Scientist: This site on a bacterial glycoside hydrolase mixes aromatic rings with charged side chains and polar loop backbone. How does a helical, 92-residue minibinder cover the greasy parts while satisfying the polar ones?

The target sequence is: MVKQENNKMKSRGKSVDKKREKAPEKTVEFTYTAPDAKKVFLAGEFNSWDTRSVPMKKDKKGVWKIKIKLTPGRYEYKFFADDVWVESLPGAEFSYNPFGSQNFIHWVK

The starting binder is: GLEEYVELIEALAEERVAELKEKARREGFADDEENNKIVENYFEQAVGGAAFVYRRNPKMSEEERLRRFRAGLDAAEEMALRKLEERRRAAQ

In silico complex, binder last:
Amino acid sequence: MVKQENNKMKSRGKSVDKKREKAPEKTVEFTYTAPDAKKVFLAGEFNSWDTRSVPMKKDKKGVWKIKIKLTPGRYEYKFFADDVWVESLPGAEFSYNPFGSQNFIHWVK
Amino acid sequence: GLEEYVELIEALAEERVAELKEKARREGFADDEENNKIVENYFEQAVGGAAFVYRRNPKMSEEERLRRFRAGLDAAEEMALRKLEERRRAAQ
């Protein structure tokens, strides 16, 4: 099935002309389990740490999710839940930031 | 306690944010909503970090907390300006 190829050829003003040669973007999913949270945002290097521009959506199991497109590389991020930075993600890789806390690390291969 | 400390560091950060926005304007960075948000975002991280340090280190003296926080403000300023410069170069 060549739907992607035909989709590009049929775009009459939609902007999907991103055949950049360097490193194509990949769809990356971030998740955070917080059934009792009322709002969760993803913040990180990719959105200049904006706590409002990337809202996540909670599923029926209490898992917040968002898909964004990122090129391959190393990205530091944190979740902002109910107006407070999330400081613990068990098992996640992290680095110390200059503010005395931790940023979590996501690798896009 | 923590609430009084947070009020103090928020006030200090707000003063530094205002100063940095003025400095950025004098240095020719666009005075737009996105640049202002970038500055605010890095300083919000500095405040959040200082509050976290307070909770994790209950015996740290106020003098030491403030010294670390001011270093965090300096880092926030540096990171914000670096990001503003990246945006300016990308717009050229």
């Amino acid at each position: 099935m060549v739907k992607q190829e035909n989709n590009k050829m049929k775009s009459r003003g939609k902007s999907v002309d991103k055949k950049r040669e360097k490193a194509p973007e990949k769809t990356v999913e971030f998740t955070y389990t917080a059934p009792d949270a009322k709002k969760v945002f993803l913040a990180g290097e990719f959105n200049s740490w904006d706590t409002r521009s990337v809202p996540m959506k909670k599923d029926k199991k209490g898992v917040w999710k968002i898909k964004i497109k990122l090129t391959p590389g190393r990205y530091e991020y944190k979740f902002f839940a109910d107006d407070v930075w999330v400081e613990s993600l068990p098992g996640a890789e992290f680095s110390y930031n200059p503010f005395g806390s931790q940023n979590f690390i996501h690798w896009v291969k | 306690g923590l609430e009084e400390y947070v009020e103090l560091i928020e006030a200090l950060a707000e003063e530094r944010v205002a100063e940095l926005k003025e400095k950025a304007r004098r240095e020719g960075f666009a005075d737009d909503e996105e640049n202002n948000k970038i500055v605010e975002n890095y300083f919000e991280q500095a405040v959040g970090g200082a509050a976290f340090v307070y909770r994790r280190n209950p015996k740290m003296s106020e003098e030491e907390r403030l010294r670390r926080f001011r270093a965090g403000l300096d880092a926030a300023e540096e990171m914000a300006l670096r990001k503003l410069e990246e945006r300016r170069r990308a717009a050229q």

Colleague: At the start, binder helix 2 lies against target W49, W85 and F99, while helix 3 meets target P98 and F99. All structures and changes in binding here are predictions, not measurements. Each variant is compared with the best design so far, the reference.

Scientist: What does Q to M at position 45 do?

Colleague: It is predicted to be beneficial, and becomes the reference. Both side chains reach from helix 2 to target W49, W85 and F99. Methionine probably suits these rings because it buries no polar amide.

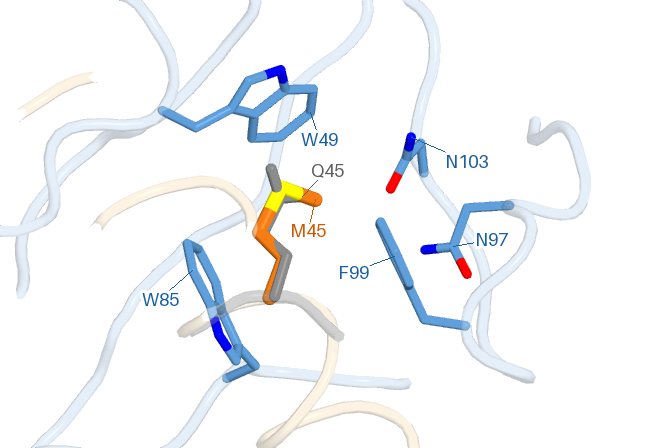
Q to M at position 45 near target W49, W85 and F99, with the old side chain gray, the new one orange and target residues blue. In every panel, a dashed line is a polar contact in that particular model; the text follows the consensus of the predictions, so the two can differ.

Scientist: And A to I at position 76, in helix 3?

Colleague: The variant is far less likely to bind, by the model. Isoleucine still touches target F99, and binder F69 joins it, but binder M45 and M79 lose that ring. The branched side chain may displace it from its neighbours.

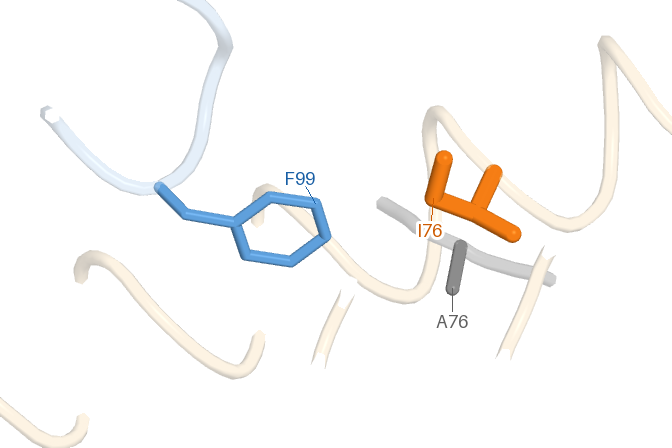
A to I at position 76, beside target F99.

Scientist: Suppose we combine A to G at position 46 with K to V at position 83.

Colleague: That pair is predicted to be deleterious. Glycine lacks the methyl that rests on target F99, while position 83 only grazes target S48 either way. Binder M45 and M79 also lose F99, which may outweigh new contacts elsewhere, but neither mutation can be singled out.

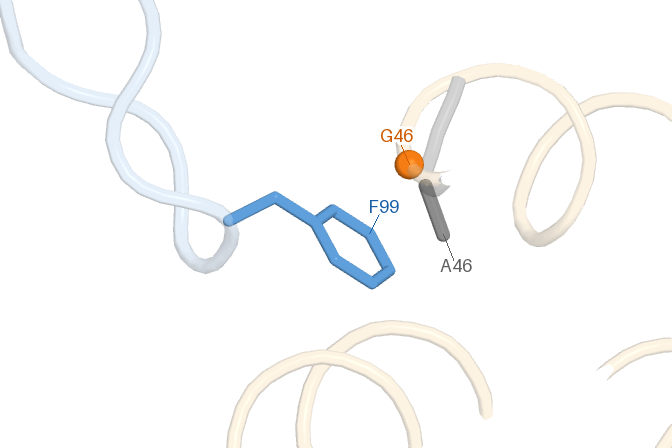
A to G at position 46, beside target F99.

Scientist: What about R to A at position 82?

Colleague: The prediction is neutral, so the reference stays. Neither side chain makes lasting contact with the target from this part of helix 3.

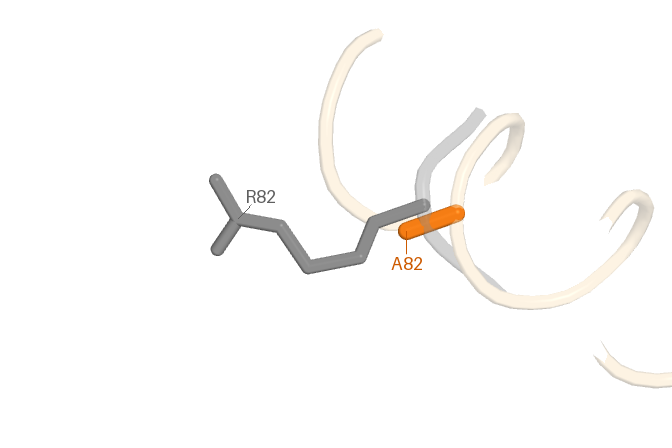
R to A at position 82, with no target residue close enough to draw.

Scientist: How does Y to L at position 42 fare?

Colleague: It is predicted to be strongly deleterious. Tyrosine lies against target W49, whereas leucine only brushes W49 and F99. Hydrophobicity alone seems a poor substitute for the ring's reach and flat face.

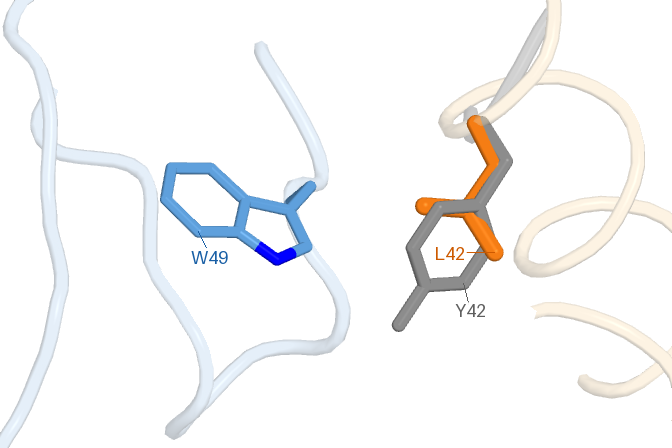
Y to L at position 42, beside target W49.

Scientist: And A to M at position 46?

Colleague: By the model, binding becomes much less likely. Both residues touch target F99, so the contacts don't explain it, though the space may be too tight for methionine.

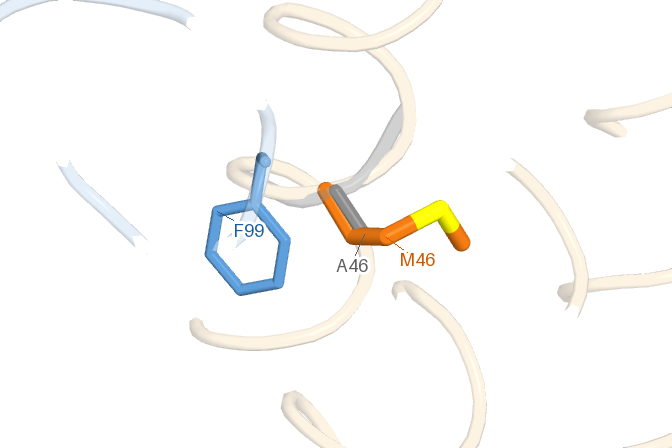
A to M at position 46, beside target F99.

Scientist: Take M to L at position 45 together with F to H at position 52.

Colleague: This variant is more likely to bind, by the model, and the reference takes both mutations. Leucine keeps target W49, W85 and F99, histidine keeps target E87 and S101, and binder E44 gains a backbone hydrogen bond to W85. Leucine may fit more snugly, or histidine may better suit its polar neighbours; the credit can't be divided.

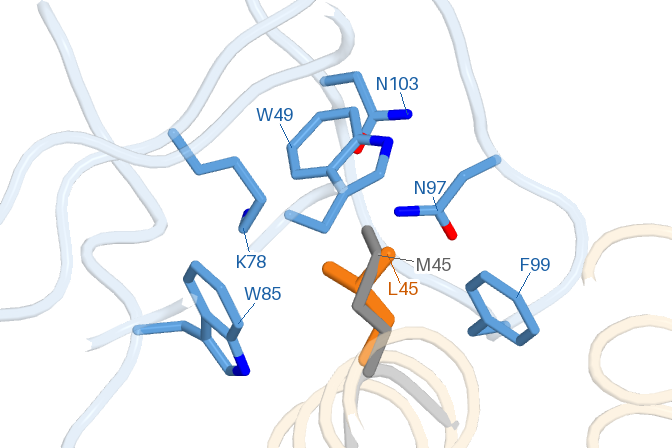
M to L at position 45, among target W49, W85 and F99.

Scientist: What of K to R at position 37, E to V at position 44 and G to N at position 72?

Colleague: Together they are predicted to be beneficial, and all enter the reference. Arginine keeps the salt bridge to target D50 and lies against D50 and R52, despite the latter's like charge. Valine retains the contact and backbone hydrogen bond with target W85 and adds target F80. Asparagine, where glycine hardly reached, touches target F99 and hydrogen-bonds to its backbone. Any of these could contribute.

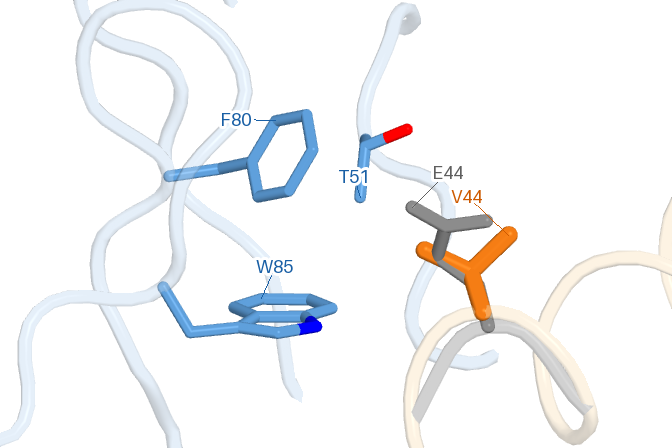
E to V at position 44, near target T51, F80 and W85.

Scientist: Consider E to L at position 40, L to A at position 45 and K to N at position 83.

Colleague: The set is predicted to be severely deleterious, with no reliable placement of the binder. It removes the salt bridge from binder E40 to target R52 and shortens the side chain that meets three target rings. Those losses seem likelier causes than position 83, which is peripheral.

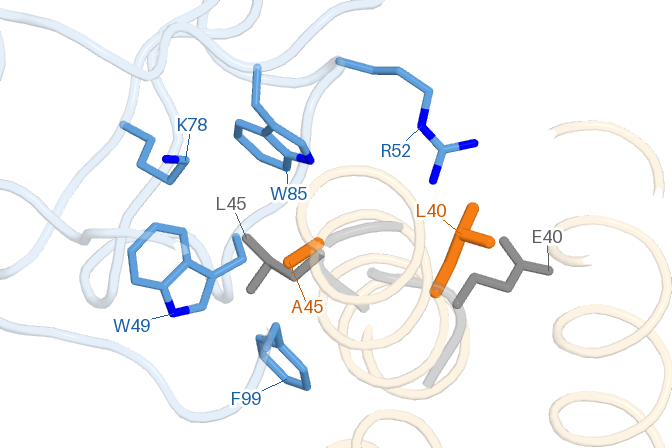
L to A at position 45 and E to L at position 40, laid onto the reference pose near target W49, R52, W85 and F99.

Scientist: And G to V at position 48 with A to H at position 76?

Colleague: Binding is far less likely, by the model, and the pose is uncertain. In the reference, binder G48 skims target W85 and E87, and binder A76 meets target F99. Added bulk at either place could hold the helices off the surface.

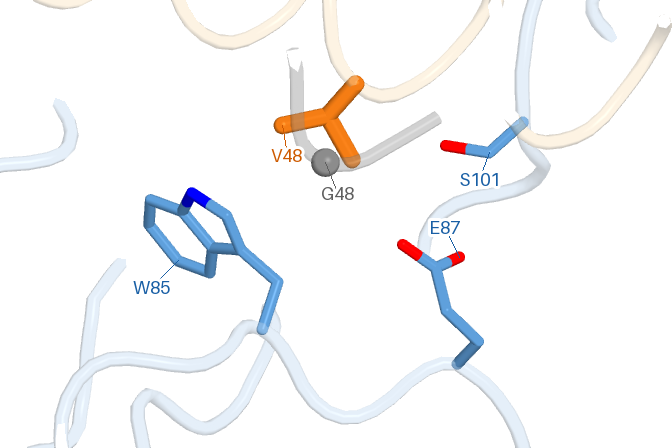
G to V at position 48, near target W85, E87 and S101.

Scientist: How about I to L at position 38, G to D at position 48 and N to D at position 72?

Colleague: The prediction is strongly deleterious, without a dependable pose. Leucine reshapes the side chain resting on target S48. Aspartate at 48 would bring negative charge near target E87, and at 72 it cannot donate a hydrogen bond as asparagine can. These are possible causes only.

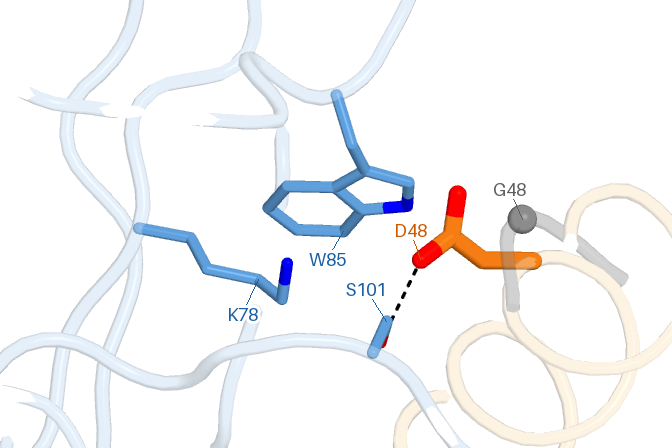
G to D at position 48, near target K78, W85 and S101.

Scientist: What does G to R at position 48 do alone?

Colleague: It is predicted to be highly deleterious. Arginine gains contact with target W85, but binder V44 loses target F80 and its hydrogen bond to W85, and binder R37 no longer lies against target D50. A side chain here appears to prevent helix 2 from seating closely.

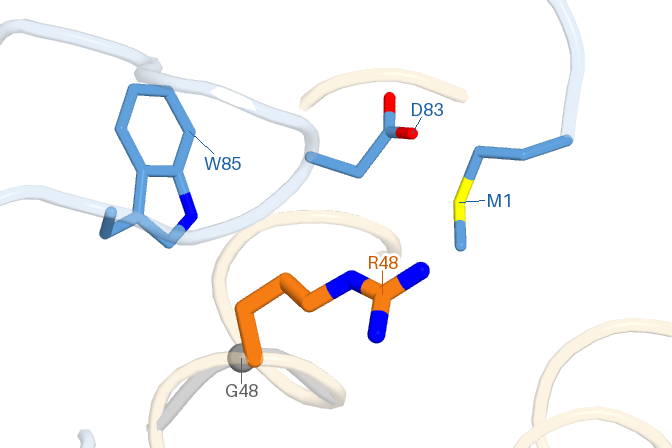
G to R at position 48, with the old binder laid onto the new pose near target D83 and W85.

Scientist: Take V to Y at position 44, G to L at position 48 and G to A at position 49.

Colleague: The model makes this variant much less likely to bind and cannot place it with confidence. All three grow toward the target: 44 at F80 and W85, 48 at W85 and E87, and 49 at F99 through S101. Crowding is plausible, and position 48 alone might account for it.

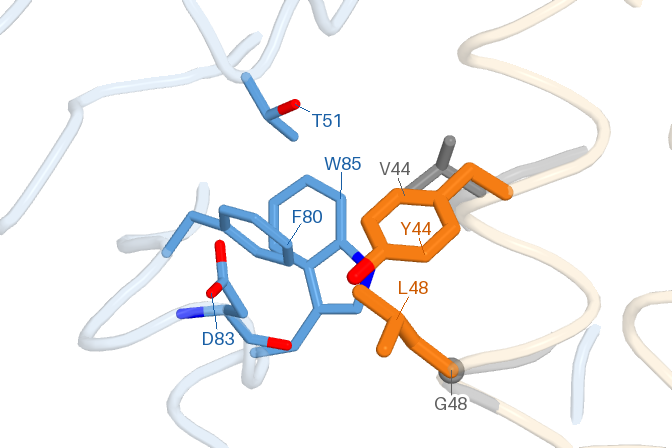
V to Y at position 44 and G to L at position 48, laid onto the reference pose near target F80 and W85.

Scientist: And N to A at position 41, G to M at position 49 and A to L at position 50?

Colleague: These are predicted to be very deleterious together, and no trustworthy pose emerges. Alanine gives up asparagine's hydrogen bond to the target S48 backbone, while the other two add bulk near target F99. Either effect could be responsible.

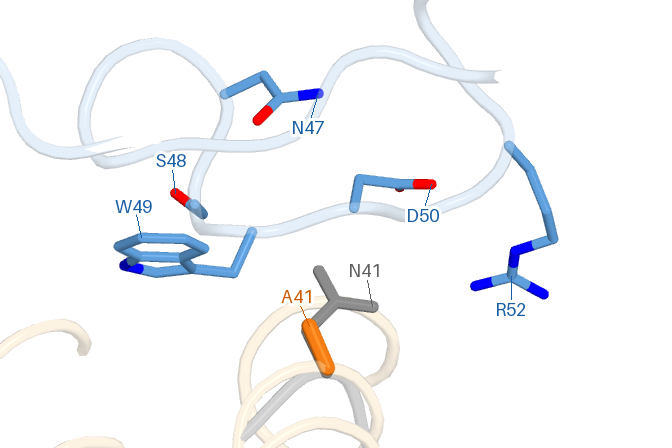
N to A at position 41, laid onto the reference pose near target S48, W49 and D50.

Scientist: What about N to Q at position 41 with Y to W at position 42?

Colleague: By the model, the pair is less likely to bind. Glutamine keeps target W49 and D50 but hydrogen-bonds to target T51 instead of S48. Tryptophan touches both W49 and target F99, and binder A75 gains F99 as binder M79 loses it. The larger residues may shift the fit unfavorably despite their new contacts.

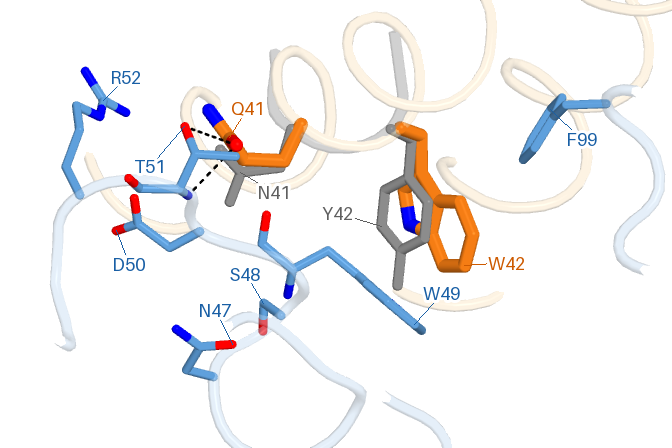
N to Q at position 41 and Y to W at position 42, near target S48, W49, T51 and F99.

Scientist: Consider A to G at position 46, A to E at position 51 and M to L at position 79.

Colleague: The combination is predicted to be neutral and isn't kept. Glycine mostly gives up target F99, leucine holds it, and position 51 stays off the interface. Binder A75 gains F99 while binder V44 loses target F80. Glycine at 46 thus seems tolerable in some settings.

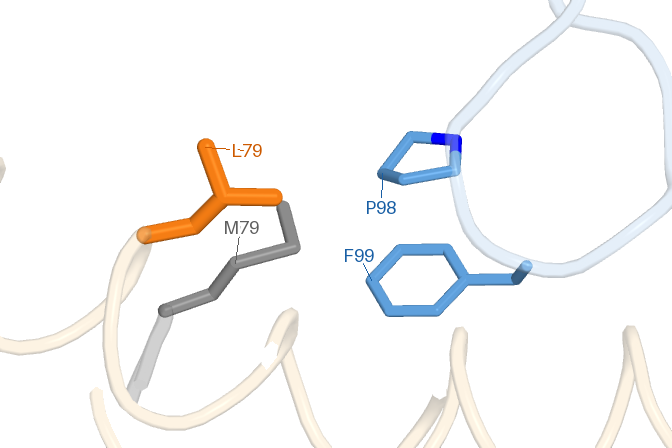
M to L at position 79, near target P98 and F99.

Scientist: And R back to K at position 37?

Colleague: That comes out neutral in the prediction, so arginine stays. Lysine keeps the salt bridge to target D50 without approaching target R52. This suggests that the earlier three-mutation gain owes more to position 44, position 72 or both.

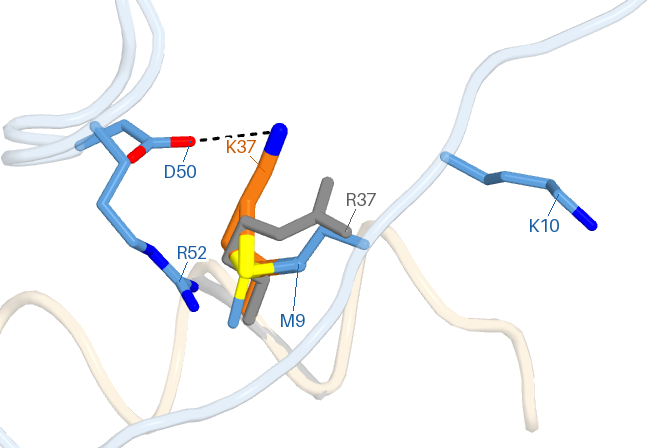
R to K at position 37, with the old binder laid onto the new pose near target D50 and R52.

Scientist: Which design is best overall?

Colleague: The standing reference, carrying R37, V44, L45, H52 and N72. By the model, it is far more likely to bind than the start, and its interface is predicted with confidence.

Its sequence is: GLEEYVELIEALAEERVAELKEKARREGFADDEENNRIVENYFVLAVGGAAHVYRRNPKMSEEERLRRFRANLDAAEEMALRKLEERRRAAQ

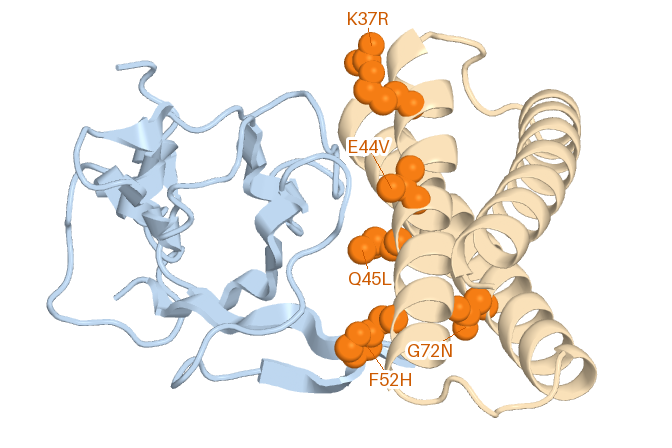
The final complex, with the target pale blue, the binder pale orange and side chains that differ from the start as orange spheres.

Scientist: So what does this target want from a binder?

Colleague: The predictions favor close, nonpolar cover for its rings: leucine at binder position 45 among target W49, W85 and F99, tyrosine at 42 against W49, and valine at 44 against F80 and W85. Around F99, they favor small residues at binder positions 46 and 76, with methionine or leucine at 79.

At the polar rim, the favored design pairs a positive residue at 37 with target D50, and binder E40 with target R52. Binder N41 and N72 hydrogen-bond to target backbone, and binder H52 meets target E87 and S101, though support for these and for V44 and E40 comes only from combined mutations.

The predictions argue for keeping glycine at 48, and less certainly at 49. Avoid bulk at 46 and 76, leucine in place of the ring at 42, and added contacts that cost the existing fit around the target's aromatic residues.